Student: The target is a HIT domain-containing protein from Glaciecola, possibly just one domain of it. The site mixes aromatic and aliphatic side chains with charges of both signs. How does a 63-residue minibinder cover the greasy parts without stranding a charge?

Target sequence: MKFELDQRLQNDSFFVYKLPLSQVRLINDRQFIWCVLIPEINNITEIIELNEAQQAALWQESAMLSRALQKGFYPDKLNVAAIGNIVSQLHVHHLCRFKVDIAWPAPVWGRQPMVGYEENKHGMLSEKISKLLKEQQSL

Starting binder: GNEELIKEIYRKGVERGVTEPAELIVAMKEVLHDRLSPKEQVKLIAKNLATILKAVKEALANQ

Predicted starting complex, target first:
């Protein structure tokens, strides 16, 4: 059965890269370097609904994304979280935090409206993240 | 000194077409991460972000 991405996730983000289990997307908010990792399995809302092999794959893919973000952007901290109160389809946030970012030290969820990328900026950023993820797969 | 680091950040910002604070912070971190302590990095970024961003945007507007 074909994986169906939640419409709000699709509308609020840009495709970046496909890993073996998950796709990576860039959240359309230029105030942060903000990705979500989405296991391509229908009808999954919680991590524990994945089988053991899928959970292991998810954590390895999270580690790959985290290493890519650290290497590419030198964040002061990564925030990694599964929230899902509005969009229940399982998606795991991975975002770079900087001590000088607009929300520090607060979590970004529910603080301020998204500020979308200018047309050409998200493409260049997506390409950078995609390249870094491809490098992580080769390790 | 810091003046050379600021010039390098400025040049990188112009080269990349930086227009937003988050973009410039990343460029600054790239220049600073292996040259200053974490505390020094935060201080330099916080002190210079607005000024460098304005200069970069003005340079881009004149191209």
């Amino acid at each position: 059965m074909k994986f169906e991405l939640d419409q709000r996730l699709q509308n609020d983000s840009f495709f970046v890269y496909k890993l073996p289990l998950s796709q990576v997307r860039l959240i359309n908010d230029r105030q942060f370097i903000w990705c979500v990792l989405i296991p391509e399995i229908n009808n999954i809302t919680e991590i524990i609904e994945l089988n053991e092999a899928q959970q292991a794959a998810l954590w390895q893919e999270s580690a790959m994304l985290s290493r890519a973000l650290q290497k590419g952007f030198y964040p002061d901290k990564l925030n990694v979280a599964a929230i899902g109160n509005i969009v229940s389809q399982l998606h795991v946030h991975h975002l770079c935090r900087f001590k000088v970012d607009i929300a520090w030290p607060a979590p970004v969820w529910g603080r301020q409206p998204m500020v979308g990328y200018e047309e050409n900026k998200h493409g260049m950023l997506s390409e950078k993240i995609s390249k870094l993820l491809k490098e992580q797969q080769s390790l | 000194g810091n003046e050379e680091l600021i010039k390098e950040i400025y040049r990188k910002g112009v080269e990349r077409g930086v227009t937003e604070p988050a973009e410039l912070i990343v460029a600054m971190k790239e220049v600073l991460h292996d040259r200053l302590s974490p505390k020094e990095q935060v201080k330099l970024i916080a002190k210079n972000l607005a000024t460098i961003l304005k200069a970069v945007k003005e340079a881009l507007a004149n191209q």

Tutor: We can take that one step at a time. All structures and binding changes here come from a model's predictions for each variant, not from measurement.

Student: The first step pairs E23V with K29E in binder helix 2. E23 forms a salt bridge with target K121, while K29 lies against target Y74 and F98 and pairs with D76. Would this be expected to raise or lower binding?

Tutor: Lower it, most likely, and the model finds no convincing pose. Valine cannot form a salt bridge, and glutamate would face an acid, but either substitution could be responsible.

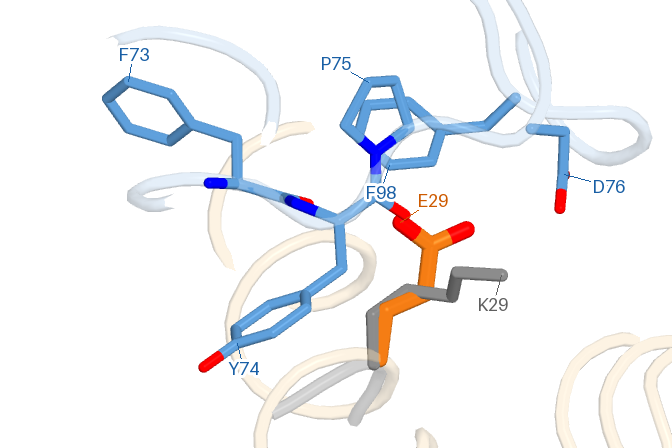
K29E overlaid on the earlier pose near target Y74, D76 and F98, with the old side chain gray, the new one orange and target residues blue. Only one of the repeated predictions is pictured each time, with dashes for its possible hydrogen bonds; a bond that most other predictions lack is treated as absent in the text.

Student: E30, also in helix 2, rests on target Y74 and pairs with K128. How would binding shift with E30D?

Tutor: It would probably not shift. Aspartate only grazes target G72, Y74 and K128, while binder H33 gains a hydrogen bond to Y74, which may compensate. We keep the starting design.

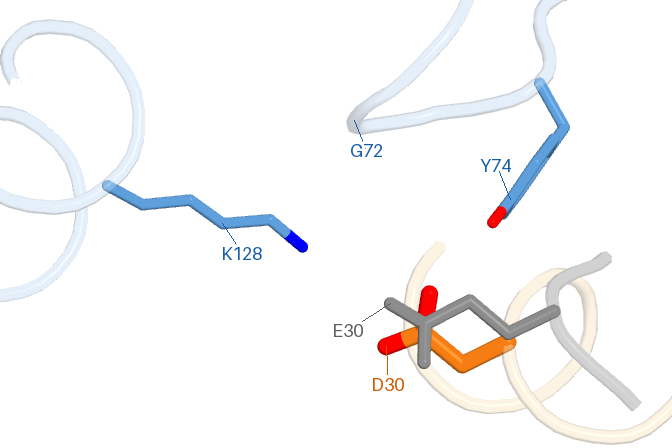
E30D beside target G72, Y74 and K128.

Student: Binder loop residue E20 packs and forms a salt bridge with target R30, but sits near E118. Does E20D bind better?

Tutor: Yes, predicted binding goes up. Aspartate keeps both interactions with R30 and is no longer close to E118, so shortening the acid probably eases repulsion. This becomes the working design.

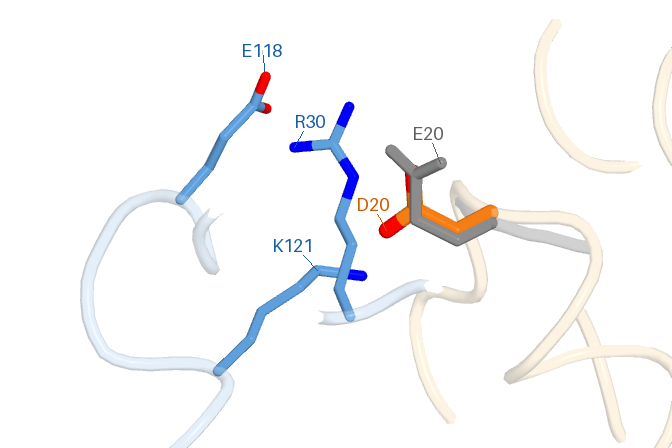
E20D with target R30, E118 and K121.

Student: I45, in binder helix 3, sits against target V100. Would I45E outcompete the working design?

Tutor: No, it is predicted to lose badly, with no reliable pose. A carboxylate presumably pays dearly for giving up water beside valine.

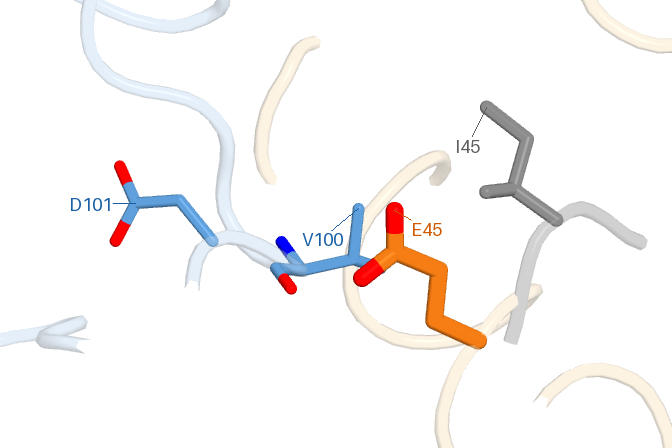
I45E overlaid on the earlier pose near target V100 and D101.

Student: Take E23D with H33M. E23 pairs with target K121, and H33, in helix 2, touches Y74. Does binding rise?

Tutor: No, it is predicted to fall. Methionine still meets Y74, but D23 has no steady partner. Other contacts rearrange, and binder T19 and E30 lose their links to target K121 and K128. The shorter acid may be at fault, though this pair cannot establish that.

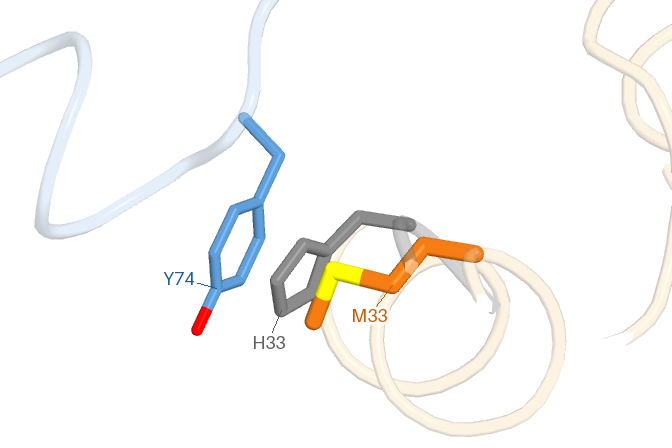
H33M beside target Y74.

Student: Back at I45 and its contact with target V100, should I45P raise or lower binding?

Tutor: Lower it sharply, most likely; no dependable pose emerges. Proline lacks the backbone hydrogen a helix needs, so it may distort helix 3 as well as spoil the packing.

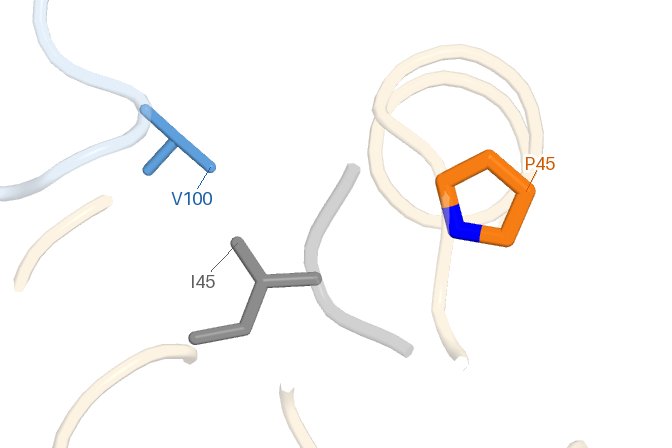
I45P overlaid on the earlier pose near target V100.

Student: How would binding shift with E23D alone, where glutamate pairs with target K121?

Tutor: It would likely weaken. Aspartate again makes no lasting contact, so this substitution is costly even without H33M. The charge is unchanged, which suggests that reach matters.

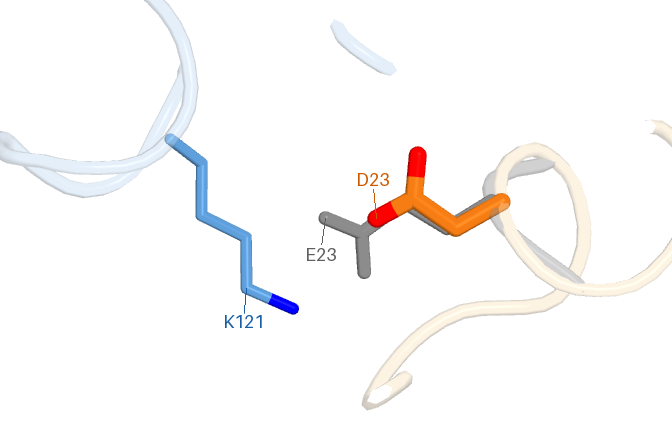
E23D near target K121.

Student: I25, in helix 2, touches target F98 and V100, and E30 meets Y74 and K128. Does I25L with E30Y bind better?

Tutor: No, predicted binding is far worse, and the pose is uncertain. Leucine's different branching may fit poorly, or tyrosine may crowd the interface; the two cannot be separated.

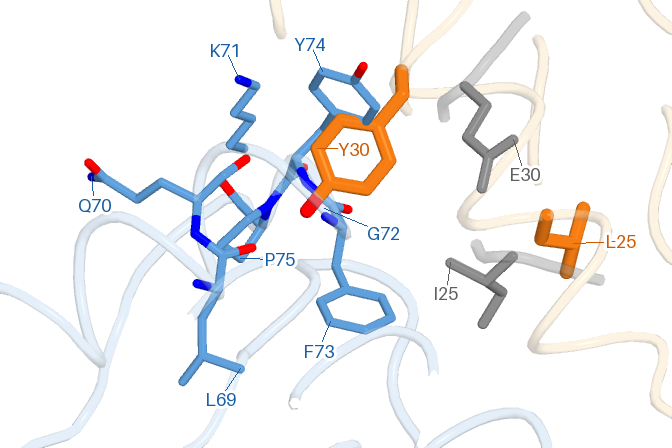
E30Y and I25L overlaid on the earlier pose, with target G72, F73 and Y74 among the residues drawn.

Student: A27 in helix 2 and K39 in helix 3 make no steady target contact. Would A27L with K39E outcompete the working design?

Tutor: Yes, the model expects it would. Neither new residue holds a target contact, and binder E30 loses its salt bridge to target K128, so the contacts do not explain the gain. Both substitutions join the working design.

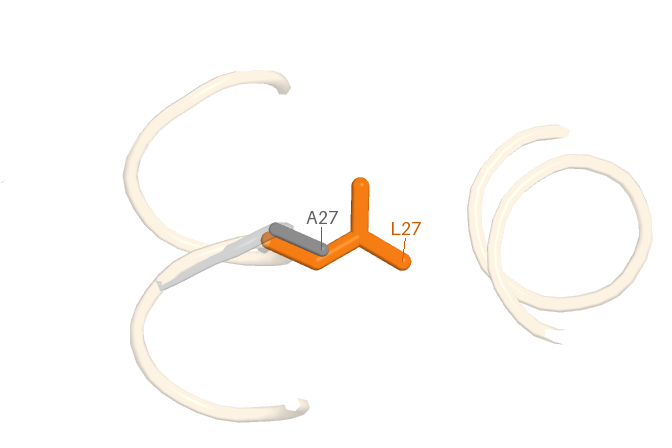
A27L, with no target residue close enough to draw.

Student: V42, in helix 3, lies against target K99. Does binding rise after V42M?

Tutor: No, it falls in the prediction. Methionine still touches K99, so the reason is unclear; perhaps compact valine fits more snugly.

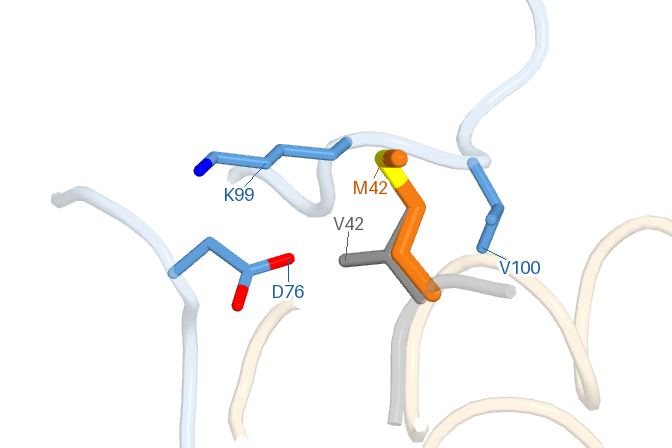
V42M with target D76, K99 and V100.

Student: E30 now touches only target Y74. Would E30P be expected to raise or lower binding?

Tutor: Lower it greatly, most likely, leaving no trustworthy pose. Since aspartate was tolerated, the probable trouble is proline disrupting helix 2.

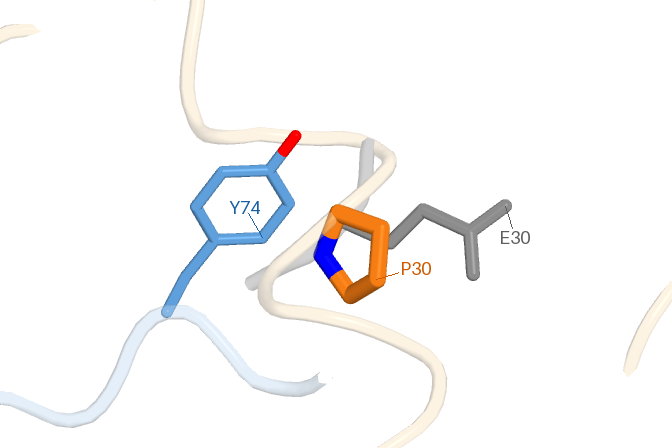
E30P beside target Y74.

Student: L24, in helix 2, has no steady target contact. How would binding shift with L24K?

Tutor: It would likely weaken a great deal, and the model cannot place the binder with confidence. Leucine may belong to the binder's core, where a charge would unsettle the fold.

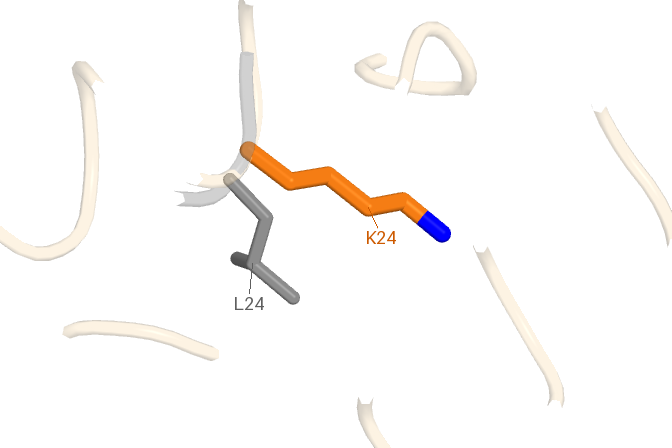
L24K overlaid on the earlier pose, with no target residue close enough to draw.

Student: H33 rests on target Y74. Does H33F bind better?

Tutor: No, predicted binding drops steeply, without a credible pose. Phenylalanine is larger and lacks histidine's polar nitrogens, either of which might matter, though the contacts cannot say.

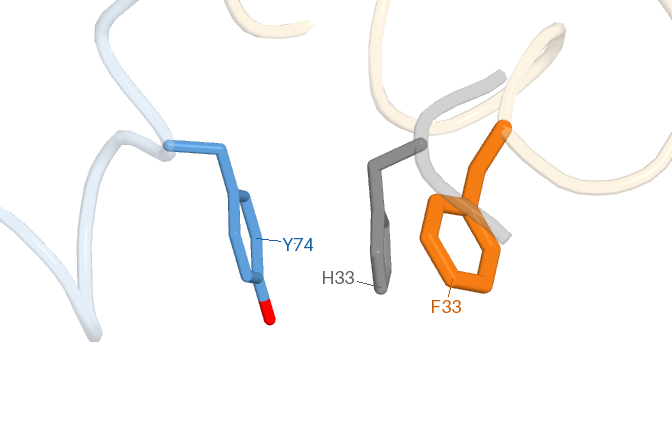
H33F beside target Y74.

Student: A22, early in helix 2, touches target Q31. Would A22M outcompete the working design?

Tutor: Yes, by a wide predicted margin. Methionine keeps Q31 and reaches target F32, I33 and F98, although binder V26 gives up F98. The long, flexible side chain apparently covers nonpolar surface that alanine could not reach. A22M is carried forward.

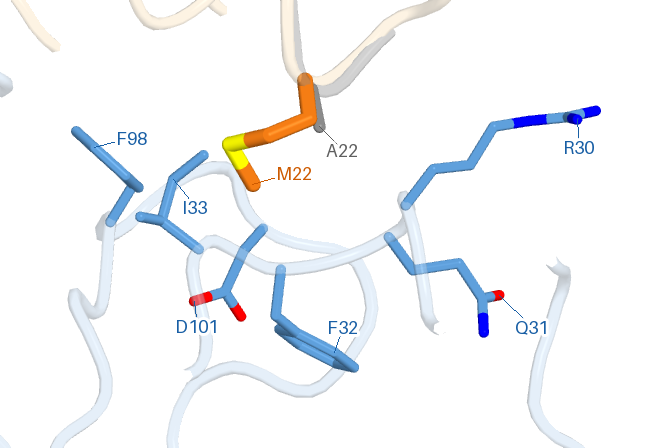
A22M among target Q31, F32, I33 and F98.

Student: Consider E23P with I45V, where the old residues meet target K121 and V100 respectively. Does binding rise?

Tutor: No, it is predicted to fall. Valine still touches V100, but proline has no steady contact. Binder G17, D20 and M22 also lose contacts with target K121, R30 and Q31, respectively. Losing the salt bridge fits the earlier steps at position 23, but valine may share the blame.

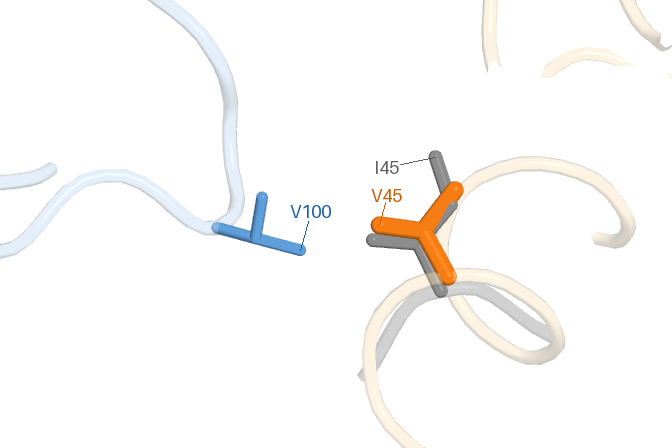
I45V beside target V100.

Student: In the current working design, E30 rests on target Y74. Should E30D raise or lower binding here?

Tutor: Neither; it would likely leave binding unchanged. Aspartate only brushes Y74, while binder K29 gains a hydrogen bond to that residue's backbone and H33 also bonds to it, perhaps offsetting the loss. E30 stays.

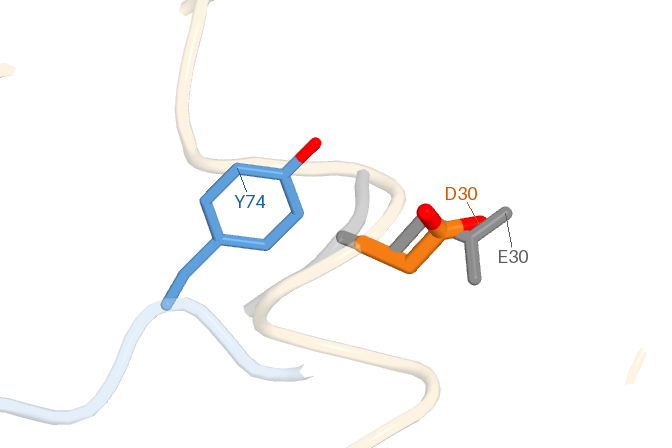
E30D beside target Y74.

Student: Which design comes out best?

Tutor: The one carrying E20D, A22M, A27L and K39E. It is predicted to bind far better than the start, with a confidently modelled interface.

Final binder: GNEELIKEIYRKGVERGVTDPMELIVLMKEVLHDRLSPEEQVKLIAKNLATILKAVKEALANQ

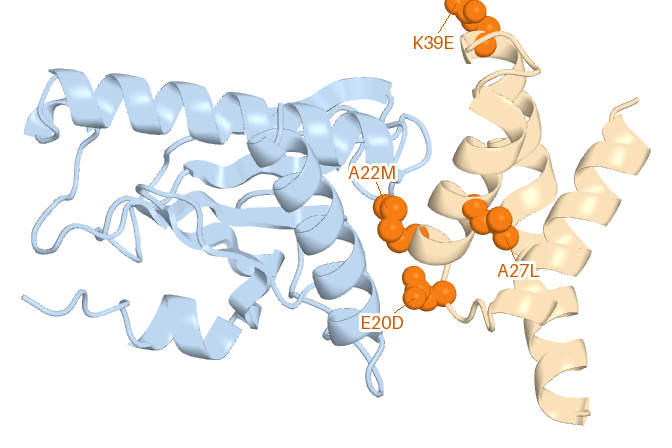
The whole final complex, with the target pale blue, the binder pale orange and side chains changed from the start as orange spheres.

Student: So what does this target want from a binder?

Tutor: The predictions favor a nonpolar patch flanked by well-placed charges. Methionine at binder position 22 covers target Q31, F32, I33 and F98. Branched side chains at binder positions 25, 26 and 45 meet target I33, F73, F98 and V100, and valine is preferred to methionine at 42, against target K99.

Around that patch, they favor a short acid at binder position 20 for target R30 and a longer one at 23 for K121, which binder G17 and T19 also hydrogen-bond. The best design keeps K29 opposite target D76 and H33 against Y74, while position 30 accepts either acid. They argue against proline at helical positions 30 and 45, an acid at 45, lysine at 24 and phenylalanine at 33.